Researcher: The target is a bacterial mRNA interferase: MGVVTDVAVSRGDIFLVALNPTRGQEIRKTRPCVVVSPDELNAHMGTFIVAPLTTGAYPYPFRVPCSFQGKEGHVVPDQLRTVDRERLVKRLGTLPNDTLHQLLTILQEMFAF

The starting nanobody is: DVQLVESGGGLVQPGGSLRLSCVASGFTFSSYSMGWVRQAPGKGLEWVSEITKSGSTSYADSVKGRFAISRDNAKNTLYLQMNRLKPEDTAVYYCARGEISYYYIDYAGQGTQVTVSS

Here is the predicted structure of the unmutated complex.
Amino acid sequence: MGVVTDVAVSRGDIFLVALNPTRGQEIRKTRPCVVVSPDELNAHMGTFIVAPLTTGAYPYPFRVPCSFQGKEGHVVPDQLRTVDRERLVKRLGTLPNDTLHQLLTILQEMFAF
Amino acid sequence: DVQLVESGGGLVQPGGSLRLSCVASGFTFSSYSMGWVRQAPGKGLEWVSEITKSGSTSYADSVKGRFAISRDNAKNTLYLQMNRLKPEDTAVYYCARGEISYYYIDYAGQGTQVTVSS
Repeated sequence: MGVVTDVAVSRGDIFLVALNPTRGQEIRKTRPCVVVSPDELNAHMGTFIVAPLTTGAYPYPFRVPCSFQGKEGHVVPDQLRTVDRERLVKRLGTLPNDTLHQLLTILQEMFAF
Repeated sequence: DVQLVESGGGLVQPGGSLRLSCVASGFTFSSYSMGWVRQAPGKGLEWVSEITKSGSTSYADSVKGRFAISRDNAKNTLYLQMNRLKPEDTAVYYCARGEISYYYIDYAGQGTQVTVSS
């Protein structure tokens, strides 16, 4: 009946993510987030690594410019988090491949020796 | 504390109208974009409408031409005029602060139920 099904979650997918703990279906705070965890893990784990998108910040060294839902913004890779599948409220789209590659390159640089 | 309190929901026949209100407190209302999201039973969250701090409006395709968002900054109140209501509009409607068409929501109210049924 209208429950979000087990739609495959792929790296580069953008989901609406619920950020606040709730006791039910209350809506408090949400962010669009891009899945950055590799598909090998996405297929087998009950959790996903995501990076949020924002519209208001100007670029910092690790921000990745993107356009989403007709708005200019950035992926914010320094705010990675792991979320359970139940926090993935709605699939909103997919990050373009070149932007995803830029993001993954920046994530590698953030963690490099 | 930021508070958003919705009112104006109810039961209405198809083709009818309702006007939702949302009274805001705890922040400088005129400085923020505001909007409405809704959630039908068993469905995902759906953005409905957004009005920027400068007064520019936008609407989801499913409600364009039928719904009109407005704000009264002097009264710290956000409005949604809903006309030509359809059974598909049945949902809990939430007032929200944020970039609503982007689904970036900082605060939302408790919601008000709208039921469109004959």

Modeller: All structures and binding effects here are computed predictions, with no experimental measurements behind them.

Researcher: Is complex formation favoured or disfavoured by Y102G/D106E in the binder?

Modeller: Disfavoured, in the prediction. Tyr102 sits against the target's Pro32, Leu53, Thr54, Thr55, Phe68 and Lys71, while Asp106 forms a salt bridge with target Arg31. Glycine removes the whole ring, and glutamate holds the charge farther out. The variant has no reliable pose, and either replacement could be responsible.

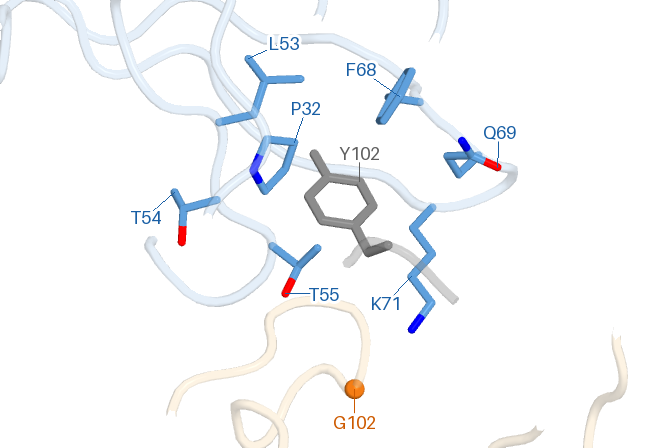
Y102G overlaid on the earlier pose, with the old side chain gray, the new orange, and target residues, including Pro32, Leu53 and Phe68, blue. In every panel, a dashed line is a polar contact in that particular model; the description keeps to bonds found in a majority of the models.

Researcher: How would Y103W change the interaction with the target?

Modeller: It is predicted to strengthen it, and this design becomes the current lead. Like tyrosine, Trp103 rests on target Leu16 and Leu92 and has a backbone hydrogen bond to Thr30. The hydrogen bond to target Lys90 goes, as does binder Leu45's contact with target Leu16. The larger ring probably covers the leucines well enough to outweigh those losses.

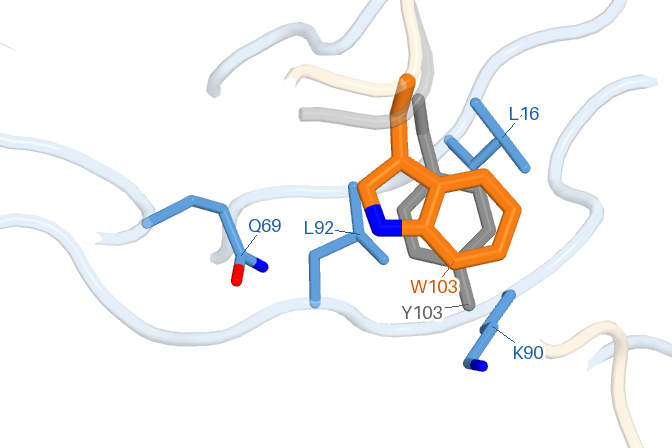
Y103W beside target Leu16, Gln69, Lys90 and Leu92.

Researcher: Is the W103Q/Y104W variant predicted to bind more strongly?

Modeller: No, it is predicted to bind far more weakly, and its placement is uncertain. Glutamine puts a polar amide where Trp103 meets the target's leucines. Tyr104 lies against target Arg31 and hydrogen bonds to it, an arrangement the bulkier tryptophan may not reproduce. The two effects can't be separated.

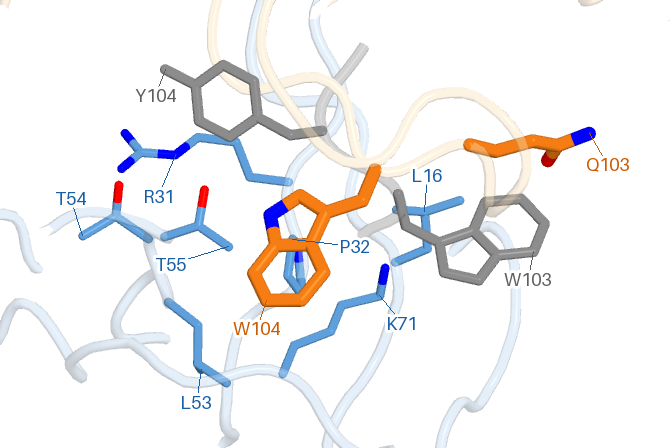
W103Q/Y104W with target Leu16, Arg31, Pro32 and Thr54.

Researcher: Is S101P expected to increase the binder's affinity?

Modeller: No; a large decrease is expected. Ser101 hydrogen bonds to target Lys71. Proline has no hydroxyl and restricts the backbone, so it may both remove that bond and distort the loop carrying the binder's aromatic residues. With no dependable pose, that remains an inference.

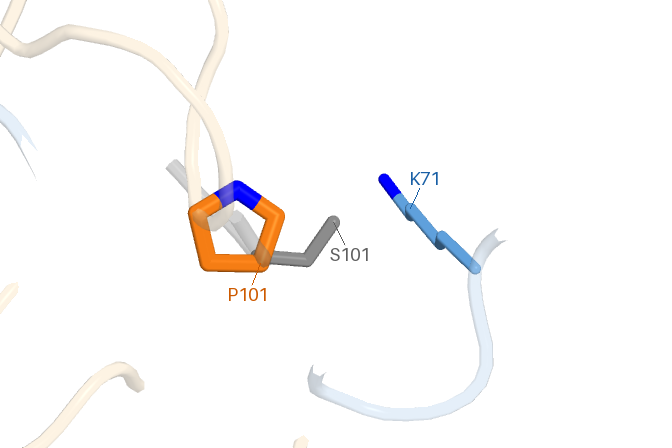
S101P laid onto the earlier pose, near target Lys71.

Researcher: Does S101P/W103Y favour or disfavour complex formation?

Modeller: It strongly disfavours it, as modelled, leaving no clear pose. The serine that bonds to target Lys71 is gone, and the ring facing target Leu16 and Leu92 is smaller again. Proline alone already brings a large drop, so it could account for this one.

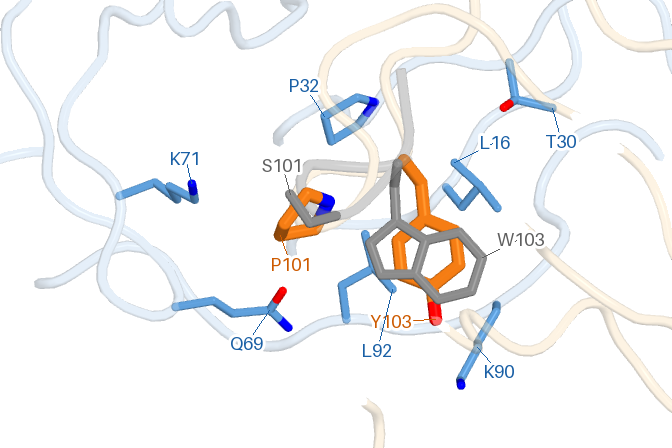
S101P/W103Y with target Leu16, Lys71, Lys90 and Leu92.

Researcher: What would Y102Q/Y104L do to the interaction?

Modeller: It would weaken it greatly, according to the prediction. Glutamine lacks the flat face that Tyr102 presents to the target around Pro32, Leu53 and Phe68, and leucine's side chain cannot supply Tyr104's hydrogen bond to target Arg31. Either loss could matter, though the new contacts are unresolved.

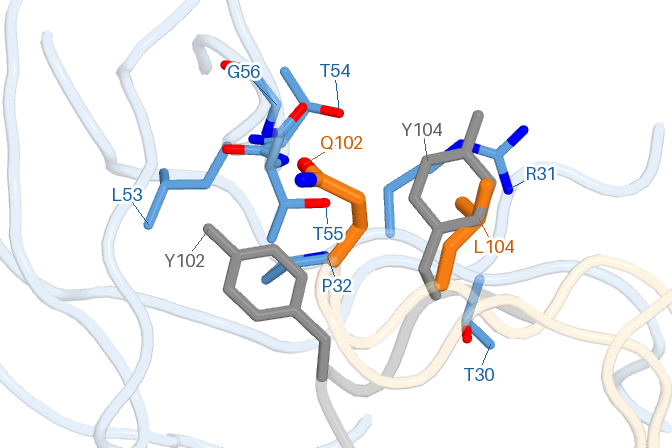
Y102Q/Y104L on the earlier pose, with target Arg31, Pro32, Leu53 and Thr54.

Researcher: Is S101E/I105Q predicted to bind more tightly?

Modeller: No, its computed binding is much weaker, with no settled pose. In the current lead, Ser101 bonds to target Lys71, and Ile105 makes backbone hydrogen bonds with target Thr30 and Arg31. Glutamate could in principle pair with lysine, and glutamine retains the backbone groups, so side-chain fit or loop shape may be the trouble.

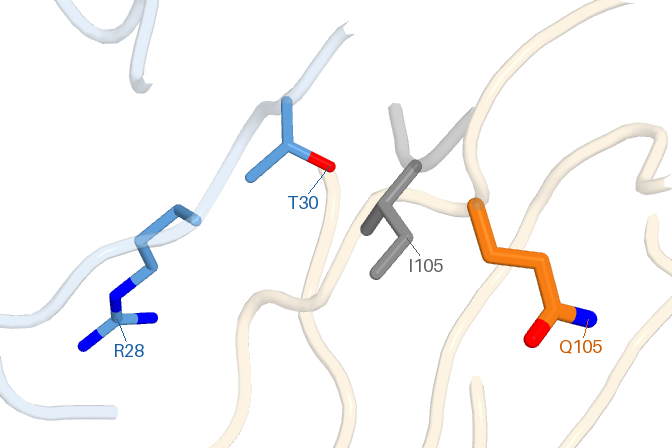
I105Q superimposed on the earlier pose, near target Arg28 and Thr30.

Researcher: Should we expect higher affinity from W103Y/D106E?

Modeller: No; a steep fall is expected, and the binder can't be placed reliably. Returning to tyrosine against the target's leucines undoes the earlier gain, but this loss is larger. That suggests glutamate also costs something, perhaps because its extra length suits the salt bridge to target Arg31 less well than Asp106 does.

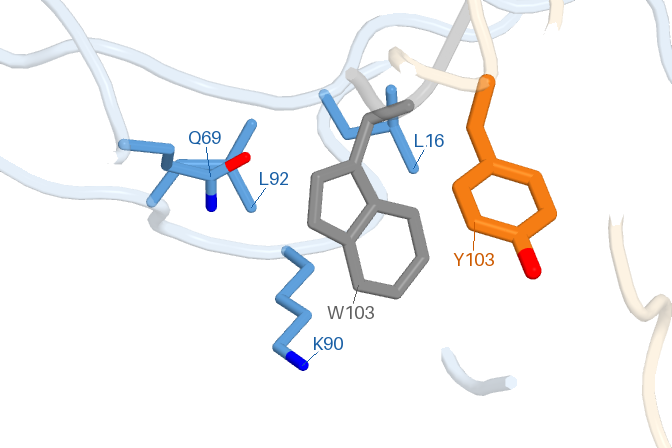
W103Y beside target Leu16, Gln69, Lys90 and Leu92.

Researcher: Is the complex favoured or disfavoured by Y102W/I105S?

Modeller: Heavily disfavoured, the prediction says. Tryptophan may be too large for Tyr102's place among target Pro32, Leu53 and Phe68. Serine may loosen the backbone through which Ile105 pairs with target Thr30. There is no trustworthy pose to distinguish these possibilities.

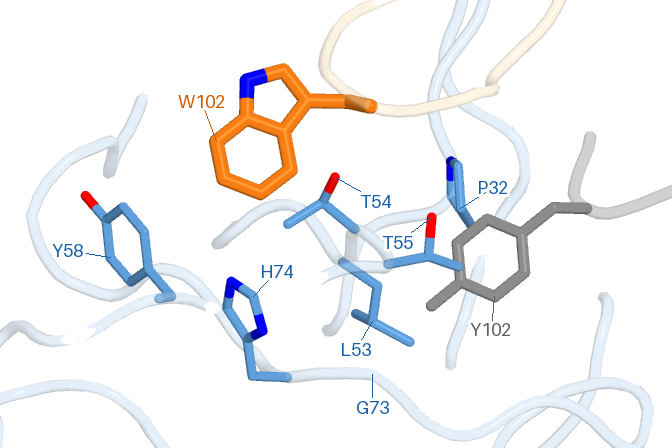
Y102W on the earlier pose, among target Pro32, Leu53, Tyr58 and His74.

Researcher: How would W103I/Y107Q alter the interaction?

Modeller: It is predicted to weaken it sharply, leaving the binding geometry uncertain. Isoleucine is hydrophobic but offers target Leu16 and Leu92 less surface than tryptophan. Tyr107 pairs backbone to backbone with target Arg28, which glutamine could also do, so any harm there may be indirect.

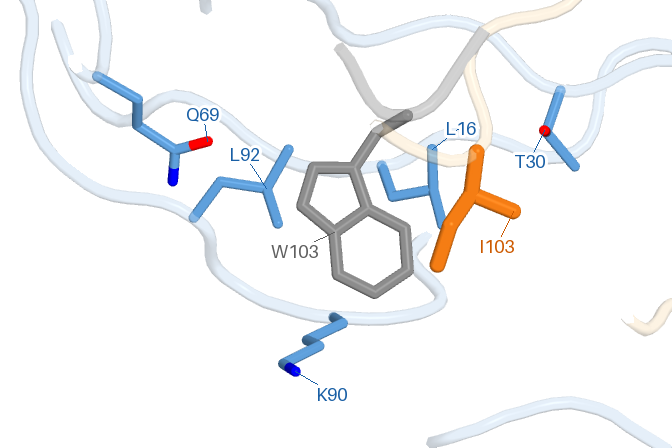
W103I with target Leu16, Thr30, Gln69 and Leu92.

Researcher: Is the W103Y/I105Y design predicted to bind more strongly?

Modeller: No, far more weakly in the model, and without a convincing pose. It shrinks the ring on the target's leucines and adds a bulky one where Ile105's backbone bonds to target Thr30 and Arg31. The drop exceeds that of restoring Tyr103 alone, so Tyr105 probably contributes.

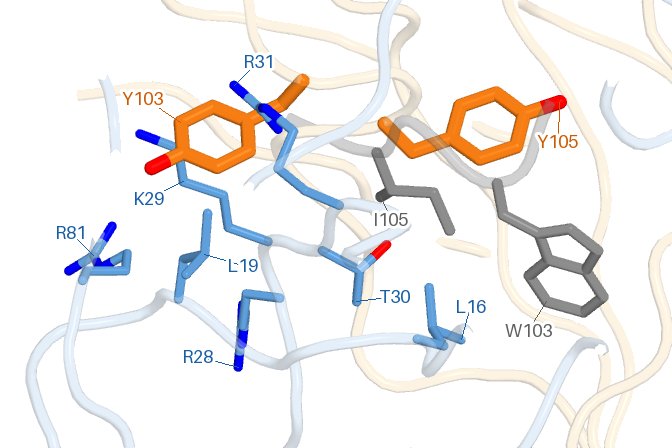
W103Y/I105Y overlaid on the earlier pose, with target Leu16, Leu19, Thr30 and Arg31.

Researcher: Is Y104E expected to raise affinity?

Modeller: No; little change is expected, so the current lead keeps Tyr104. Glutamate stays against target Arg31, trades tyrosine's hydrogen bond for a salt bridge, and adds hydrogen bonds to target Thr54 and Thr55. Nearby, binder Ile105 and Asp106 gain backbone bonds to target Lys29, while Tyr107 and Ala108 lose theirs to target Arg28, and Trp103 its bond to target Thr30. Gains and losses may cancel.

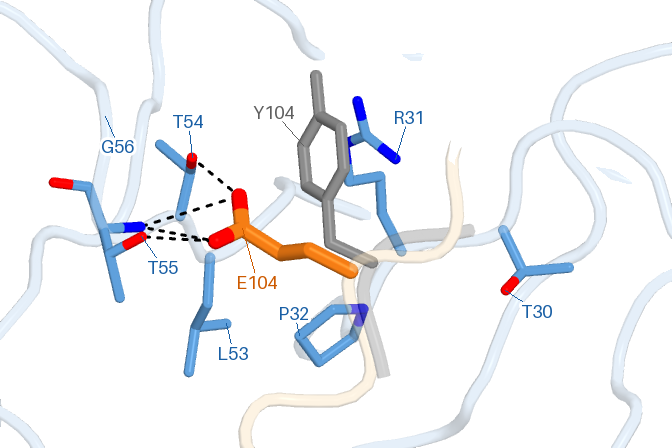
Y104E beside target Arg31, Thr54 and Thr55.

Researcher: Does S101P/W103L favour formation of the complex?

Modeller: No, formation is predicted to be strongly disfavoured, and the new contacts can't be assigned. Ser101's hydroxyl is again unavailable to target Lys71, and leucine offers less cover for target Leu16 and Leu92. Since proline is so damaging alone, this says little about Leu103.

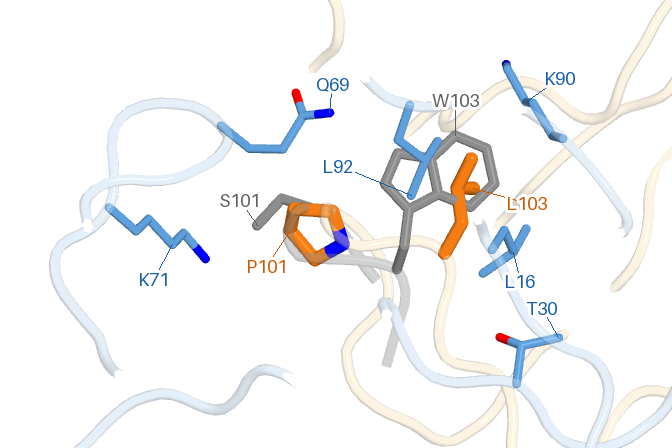
S101P/W103L on the earlier pose, with target Leu16, Lys71 and Leu92.

Researcher: How would Y102R/I105E affect the interaction?

Modeller: The modelled interaction becomes much weaker, with no well-defined pose. Arginine brings positive charge to Tyr102's largely uncharged site, beside target Lys71. Glutamate replaces a branched hydrophobic residue where the binder's backbone meets target Thr30. Both are plausible causes.

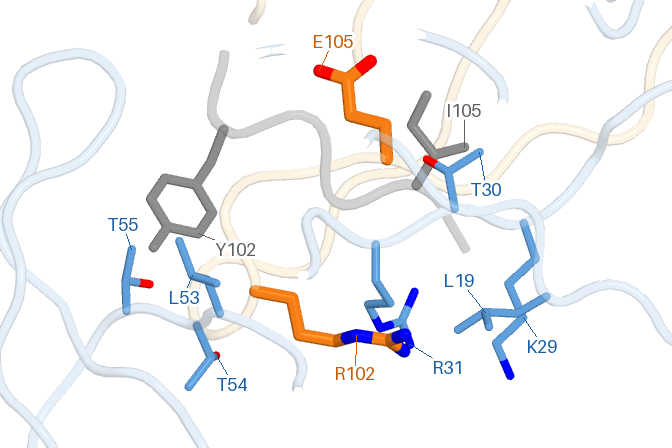
Y102R/I105E laid onto the earlier pose, with target Lys29, Thr30, Arg31 and Leu53.

Researcher: Is S101D predicted to give stronger binding?

Modeller: No, predicted binding is far weaker. Aspartate might seem a natural partner for target Lys71, but no credible pose emerges. Serine's small, neutral hydroxyl may fit that hydrogen bond better, or an added acid may repel binder Glu50, which pairs with the same lysine in the starting design.

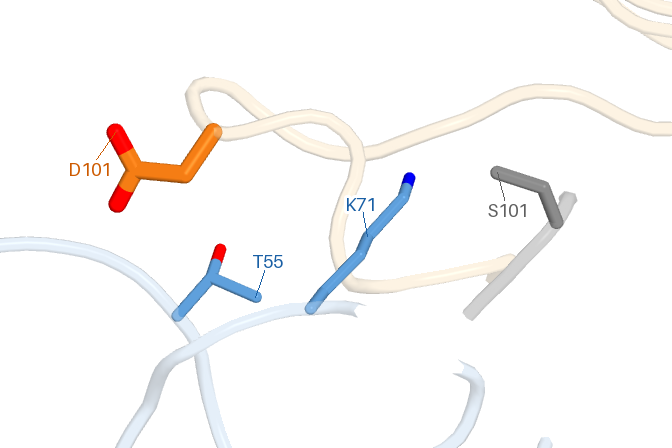
S101D on the earlier pose, near target Thr55 and Lys71.

Researcher: Is Y102F/Y104E expected to increase affinity?

Modeller: Yes, an increase is expected, and both replacements join Trp103 in the current lead. Phe102 keeps all of tyrosine's packing partners, while Glu104 again forms a salt bridge with target Arg31 and hydrogen bonds to Thr54 and Thr55. Binder Tyr94 and Ala108 gain contact with target Ile27, though Ala108 loses its backbone bond to target Arg28. Y104E alone changes little, so removing the hydroxyl at 102 seems to help, at least alongside Glu104, perhaps by sparing a polar group from burial.

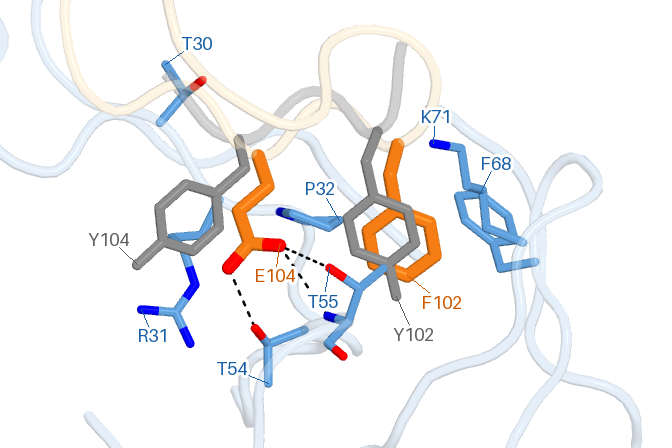
Y102F/Y104E with target Arg31, Pro32, Thr54, Thr55 and Phe68.

Researcher: Is complex formation favoured or disfavoured by I105L?

Modeller: Strongly disfavoured, by prediction, with no secure placement. Ile105's contact is a backbone pairing with target Thr30, which doesn't explain such sensitivity to an isomer. Isoleucine branches next to the backbone and tends to favour extended conformations, so it may hold this segment in shape.

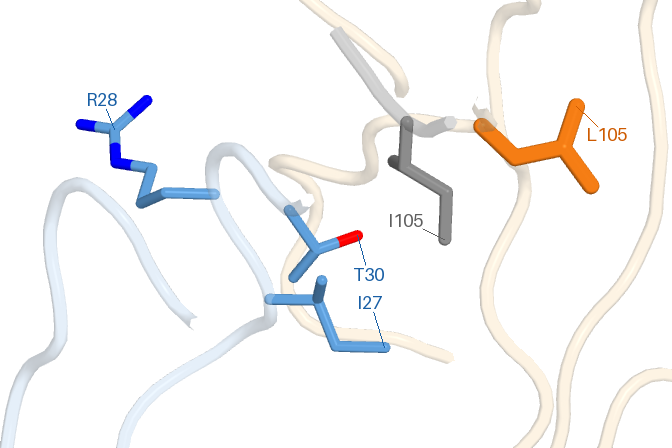
I105L superimposed on the earlier pose, near target Ile27, Arg28 and Thr30.

Researcher: How would S58T/Y107R change the interaction?

Modeller: It is predicted to strengthen it, so both are carried forward. Neither serine nor threonine at 58 touches the target consistently. Tyr107 only grazes target Arg28, and Arg107 puts a like charge near it, which would ordinarily repel. Trp103 gains contact with target Gln69, but the contacts don't clearly explain the improvement, and neither replacement can take sole credit.

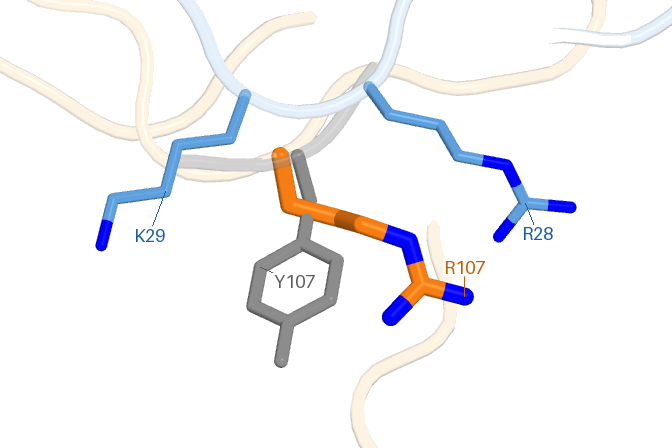
Y107R beside target Arg28 and Lys29.

Researcher: Which design ranks best overall?

Modeller: The one carrying S58T/Y102F/Y103W/Y104E/Y107R. Its predicted binding is far better than the start's, with moderate confidence in the modelled interface. Its sequence is: DVQLVESGGGLVQPGGSLRLSCVASGFTFSSYSMGWVRQAPGKGLEWVSEITKSGSTTYADSVKGRFAISRDNAKNTLYLQMNRLKPEDTAVYYCARGEISFWEIDRAGQGTQVTVSS

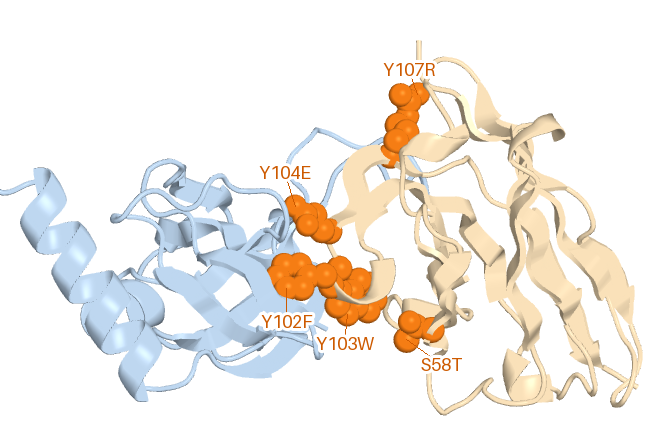
The whole final complex, with the target pale blue, the binder pale orange, and side chains that differ from the start as orange spheres.

Researcher: What does this target want from a binder?

Modeller: The predictions favour an interface centred on binder positions 101 to 105. That means a small, neutral serine at 101 for target Lys71, phenylalanine at 102 against the target's Pro32, Leu53 and Phe68, and tryptophan at 103 over target Leu16 and Leu92. At 104, glutamate engages target Arg31, Thr54 and Thr55, though alone it only matches tyrosine. Isoleucine is preferred at 105, where the backbone pairs with target Thr30.

Around that core, binder Glu50 and Glu99 form salt bridges with target Lys71, and binder Leu45 and Ala108 lean on target Ile27. Thr58 and Arg107 are supported only as a pair, and Asp106 is probably best kept.

The predictions argue most directly against proline or aspartate at 101 and leucine at 105. Designs that give up the aromatic ring at 102 or 103 also fare poorly, though always alongside another replacement, so keeping both rings is the safer choice.